The target is a bacterial tautomerase.

Target sequence: MPYVNIQITREGATTAQKAELIRRTTTMLEEVLNKNPATTFVVIQEIDTDDWGVGGETVTVRRARDAQA

Starting minibinder sequence: DDDDDDDDVDFQINIPYDPELGDVFVYYTANDGSGAYYILKDDTYYAIDANGNIVPAAPDAEASPIARLLARLARAVLEILQ

Nothing here was measured in a lab: the structures and the effects of the changes are all computer predictions.

The first mutant changed the binder's D to P at position 6, F to H at position 11 and I to T at position 80. The calculation had no real preference, so the starting design remained the incumbent. On the binder's first strand, H11 kept the backbone pairing with target Y3 and the packing on P2 and L33, but lost phenylalanine's reach to L29 and K35. On the helix, T80 traded packing on target R24 for a hydrogen bond, while loop residue P6 only grazed target M1.

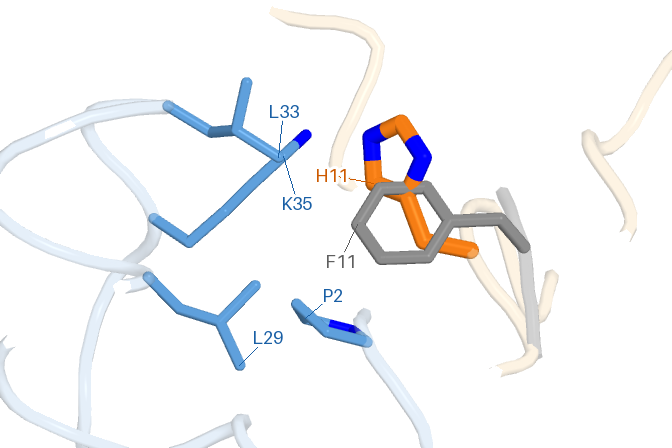
F to H at position 11, with the old side chain gray, the new one orange, and target P2, L29, L33 and K35 blue. Throughout, dashed lines are the polar contacts of just the one model drawn; a bond that most other predictions lack is treated as absent in the text.

Changing P to R at position 65 and L to Y at position 73, both in the helix, was disfavored by the calculation. R65 gained a hydrogen bond to the backbone of target V32, and Y73 lay against target T25 and M28 as leucine had. However, binder N14 and I15 lost hydrogen bonds to target Q7, and binder L81 came off target L21. The larger ring may have disturbed the fit of helix and strand.

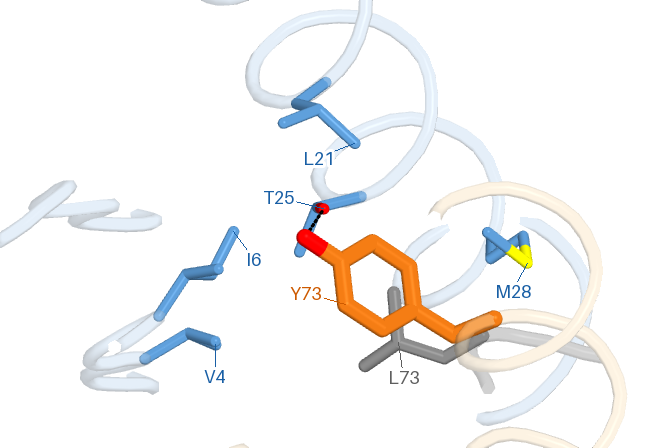
L to Y at position 73, with target V4, I6, L21, T25 and M28.

With D to E at position 8, L to F at position 69 and I to Q at position 80, the design was less likely to bind, by the model. On the helix, F69 touched the same residues as leucine, while Q80 stopped packing on target Q17. Loop residue E8 found no steady partner, and hydrogen bonds to target M1 and Q7 dropped out elsewhere. No single change could be blamed.

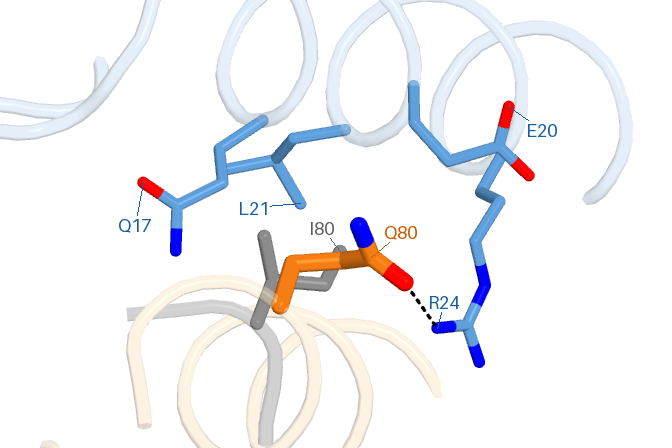
I to Q at position 80, beside target Q17, E20, L21 and R24.

Next came I to R at position 13 and R to K at position 72, a pair predicted to destabilize the complex severely. Strand residue I13 had paired with the backbone of target Y3 and N5 and packed on V4, while helix residue R72 had formed a salt bridge with target E31. The mutant could not be placed reliably, so its contacts were unknown. Since lysine preserves the charge at 72, the likelier culprit was arginine in a hydrophobic site.

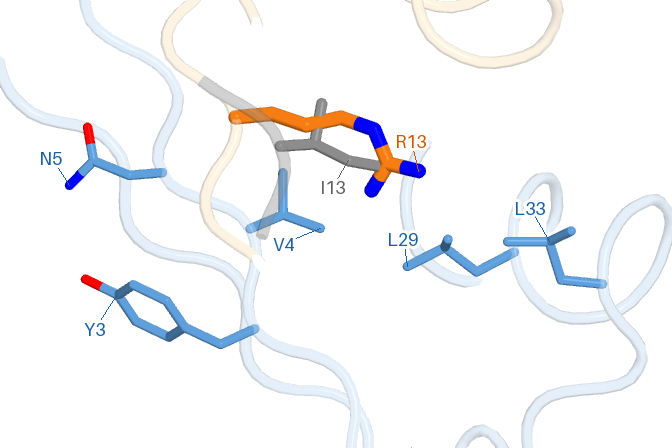
I to R at position 13, with target Y3, V4, N5, L29 and L33.

Another mutant combined F to M at position 11, D to S at position 18, Y to S at position 27 and I to L at position 80. It was about as likely to bind, by the model, and was not kept. Like histidine, M11 held on to target P2 and L33 but not L29 or K35. At the strand's end, S18 gave up a salt bridge to target R63, but escaped the like charge of E11 and packed on T9 and W52, possibly an even trade. L80 retained most of isoleucine's contacts, and S27, on the second strand, had no steady ones.

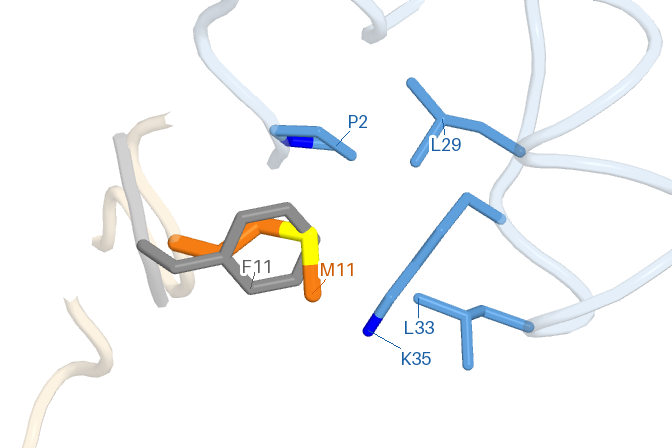
F to M at position 11, near target P2, L29, L33 and K35.

F to A at position 11 together with V to L at position 77 was strongly disfavored by the calculation, which found no trustworthy binding arrangement. F11 had covered target P2, L29, L33 and K35, and helix residue V77 had rested on target I6 and L21. Alanine may have left a hollow that histidine and methionine could still partly fill, or leucine may have crowded the helix.

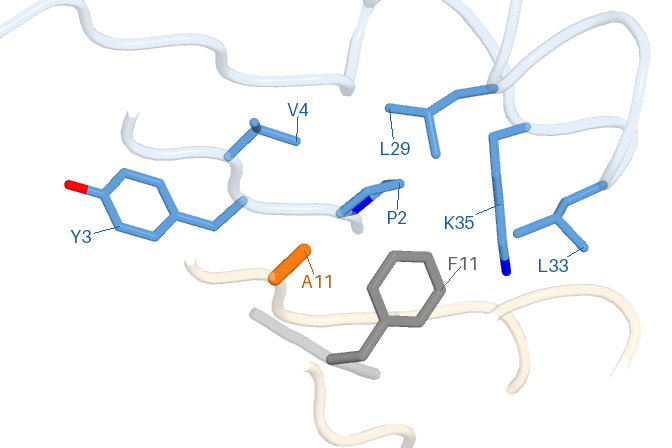
F to A at position 11, overlaid on the incumbent's pose, with target P2, Y3, V4, L29, L33 and K35.

P to L at position 16, P to A at position 19 and A to L at position 76 were together predicted to stabilize the complex, and this mutant became the incumbent. On the helix, A76 had only brushed target L21, R24 and M28, whereas L76 packed against them, plausibly filling a gap. Strand residue L16 added target Q7 to its contact with W52. In the following loop, A19 made a backbone hydrogen bond to target T9, perhaps because removing proline frees a backbone NH. These gains apparently outweighed the loss of hydrogen bonds to target Q7 and of binder V77's packing on target L21.

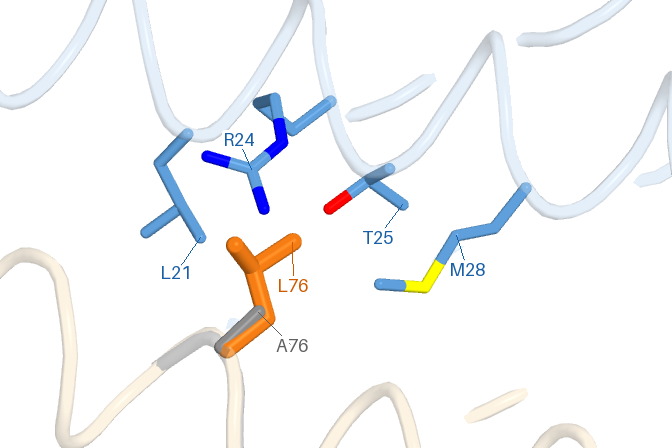
A to L at position 76, with target L21, R24, T25 and M28.

The loop changes D to E at position 8 and E to N at position 62 left predicted binding about level, and the incumbent stayed. D8 had by now formed a salt bridge with target K35, which E8 exchanged for backbone pairing with target M1. Position 62 had no lasting contact in either form.

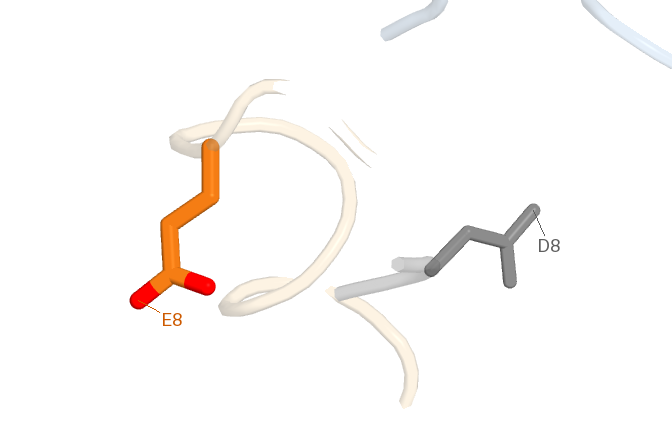
D to E at position 8, with the old binder overlaid on the new pose and no target residue near enough to draw.

A mutant with Q to L at position 12, Y to V at position 17, E to Y at position 20 and L to V at position 73 was less likely to bind, by the model. Strand residues L12 and V17 preserved the earlier contacts. In the loop, Y20 still lay against target R63 but lacked the charge for a salt bridge. The shorter V73 lost target T25 and hardly reached M28. Either loss could have accounted for the decline.

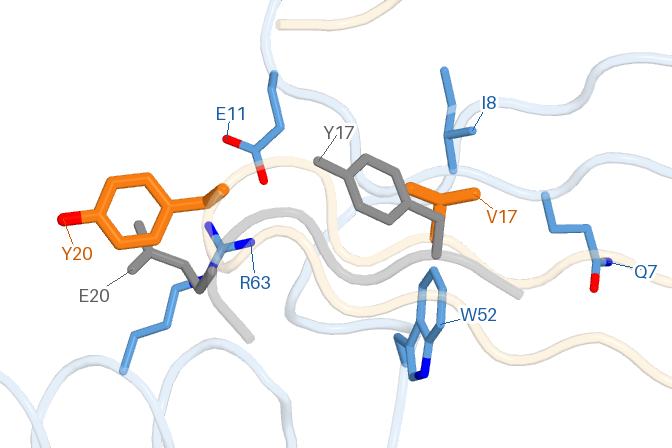
Y to V at position 17 and E to Y at position 20, with target Q7, I8, E11, W52 and R63.

Pairing Y to Q at position 17 with L to F at position 69 was heavily disfavored by the calculation. Y17 had paired with the backbone of target Q7 and T9 and packed on I8. Q17 held none of this, and its neighbor D18 lost its salt bridge to target R63. Since valine had kept the pairing, the strand's end may need a side chain with a hydrophobic surface. F69 retained leucine's partners, though both mutants carrying it fared poorly.

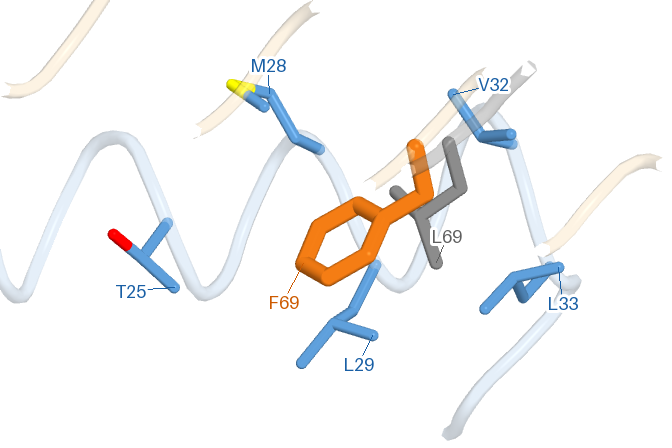
L to F at position 69, with target T25, M28, L29, V32 and L33.

D to I at position 6, D to Q at position 18 and L to W at position 73 were predicted to destabilize the complex greatly. Binder I6 had no steady contact, and Q18 replaced the salt bridge to target R63 with a hydrogen bond to W52. W73 added a hydrogen bond to target T25, but farther along the helix L76 lost target L21 and E79 lost its salt bridge to target R24. As with tyrosine, a bulky ring at 73 may have unsettled the contacts around it.

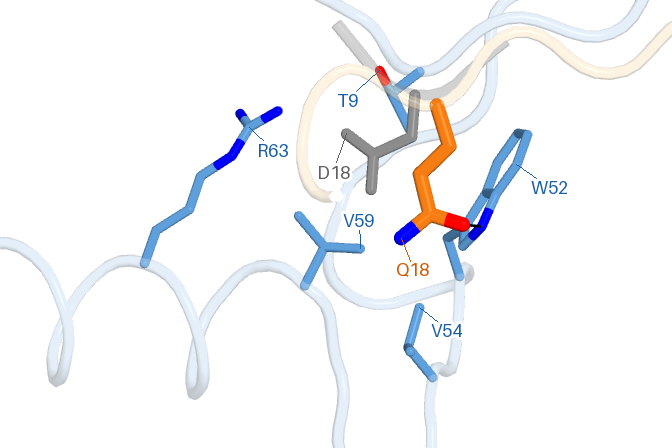
D to Q at position 18, among target T9, W52, V54, V59 and R63.

The next mutant carried D to G at position 1, D to E at position 8, Y to S at position 27 and P to I at position 59. It was favored by the calculation and took over as incumbent. E8 again swapped the salt bridge with target K35 for backbone pairing with M1, and binder D10 now paired with and packed on M1 too. S27 and the loop residues G1 and I59 had no steady target partners. Both E8 and S27 had appeared in neutral mutants, so the contacts did not reveal which change mattered.

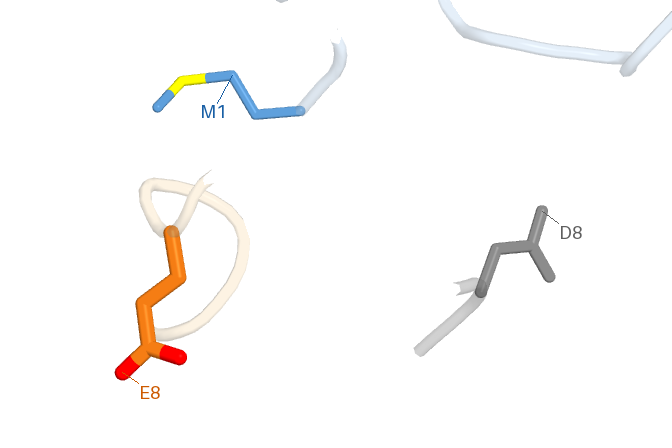
D to E at position 8 near target M1, with the old binder overlaid on the new pose.

Changing D to Y at position 10, N to Y at position 14, L to K at position 16 and Y to M at position 17 made binding less likely, by the model. Along the strand, K16 and M17 maintained the existing contacts and Y14 packed on target N5. In the preceding loop, Y10 lost aspartate's hydrogen bonds to target M1 and its salt bridge to K35, making it the main suspect. Binder E8 also let go of target M1, and binder D18 of target T9.

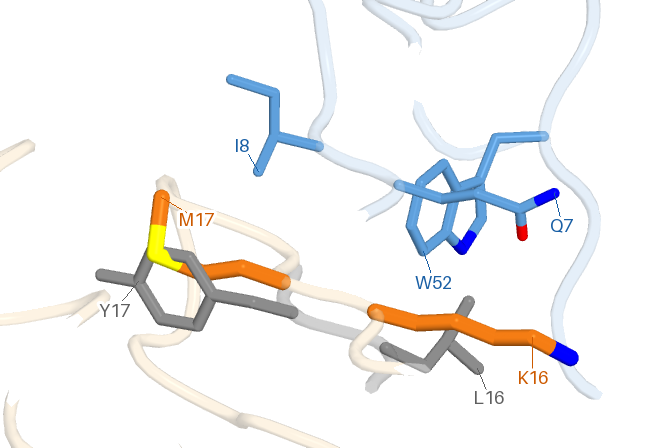
Y to M at position 17 and L to K at position 16, with target Q7, I8 and W52.

I to Y at position 15 plus L to M at position 81 was sharply disfavored by the calculation. Mid-strand, Y15 still paired with target N5 and Q7 and packed on I6, and at the helix's end M81 still touched target I8. Backbone hydrogen bonds from binder E8 to target M1 and from binder A19 to target T9 disappeared. Tyrosine may have been too large, but the contacts did not explain so big a drop.

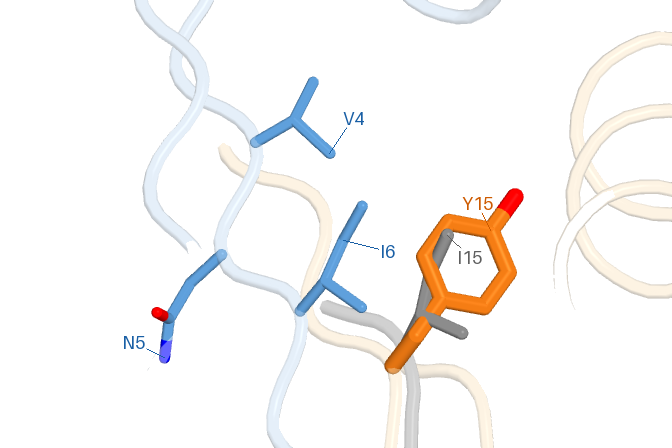
I to Y at position 15, beside target V4, N5 and I6.

With E to K at position 8, I to K at position 15, E to P at position 20 and R to L at position 72, the design was far less likely to bind, by the model. The binder slid along the target strand: K15 paired with target Q7 and T9 instead of N5 and Q7, and F11 picked up target N5. The slip may have kept lysine's charge away from hydrophobic target I6. Pairing with target M1 was also lost, and P20 and L72 gave up the salt bridges to target R63 and E31, respectively.

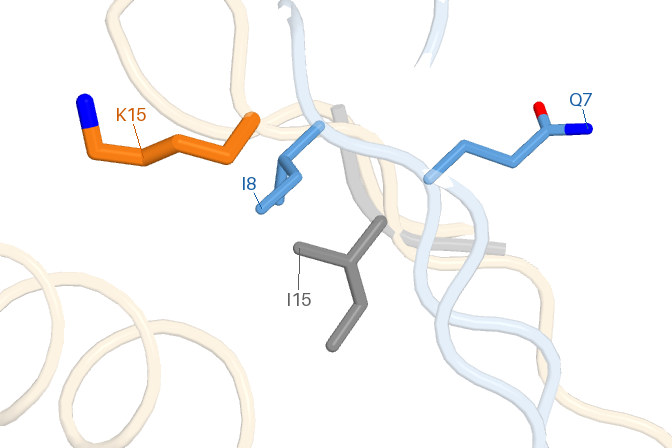
I to K at position 15 with target Q7 and I8, the old binder overlaid on the new pose.

On the second strand, D to E at position 23 and F to R at position 25 were predicted to stabilize the complex, giving a new incumbent. Neither position had a steady target contact before or after, so the effect was presumably indirect. The binder's nearby loop residue E20 gained packing on target V54 and V59 and a salt bridge to R62, while binder E8 and D10 lost their backbone pairing with target M1.

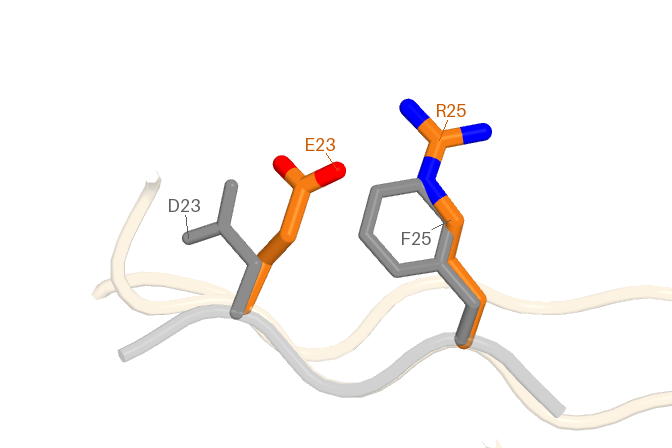
D to E at position 23 and F to R at position 25, with no target residue close enough to show.

V to Y at position 9, I to N at position 13, E to L at position 79 and L to S at position 81 were together strongly disfavored by the calculation. Loop residue Y9 gained packing on target M1, Y3 and F41. N13 kept isoleucine's contacts but set a polar amide against target V4, probably at a cost. On the helix, L79 lost the salt bridge to target R24, S81 scarcely reached target I8 and left L21, and I80 lost its hydrogen bond to target Q17. That end of the helix appeared to have loosened.

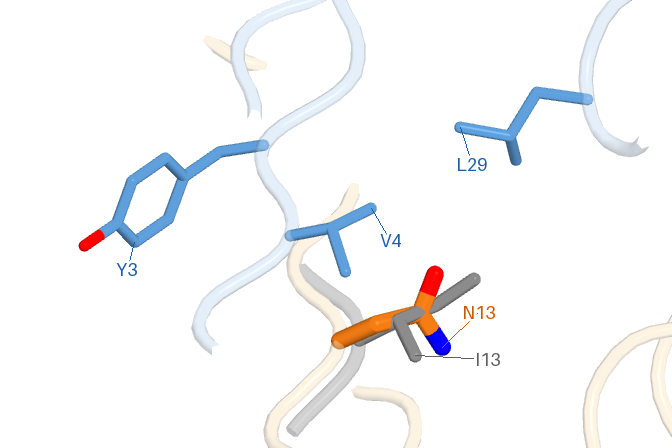
I to N at position 13, with target Y3, V4 and L29.

The best design overall was therefore the mutant that added E23 and R25, carrying L16, A19, L76, G1, E8, S27 and I59 from earlier incumbents. It was far more likely to bind than the start, by the model, and its interface was predicted with confidence.

Final sequence: GDDDDDDEVDFQINILYDAELGEVRVSYTANDGSGAYYILKDDTYYAIDANGNIVPAAIDAEASPIARLLARLARLVLEILQ

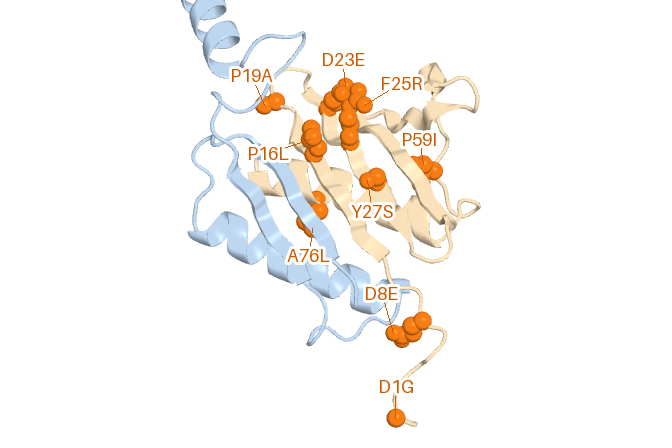
The final complex, with the target pale blue, the binder pale orange and side chains that differ from the start as orange spheres.

Against this target, the predictions favored a binder strand paired with the backbone of target Y3, N5 and Q7, with hydrophobic side chains at alternating positions. Isoleucines at binder 13 and 15 covered target V4 and I6, and every mutant replacing either fared far worse. F11 and Y17 flanked them, with histidine or methionine apparently tolerated at 11. Alongside, the binder's helix laid leucines 69, 73, 76 and 81 and I80 over a largely hydrophobic surface that included target I8, L21, M28, L29, V32 and L33. Complementary charges completed the favored interface: binder E20 with target R62 and R63, binder R72 with target E31, and binder E79 with target R24.

Because the changes came in groups, the warnings about single positions are inferences. The predictions argued against charged or polar residues at binder 13 and 15, alanine at 11, glutamine at 17, aromatic rings at 69 or 73, shorter side chains at 73 or 81, and removing the salt bridges at 20, 72 and 79.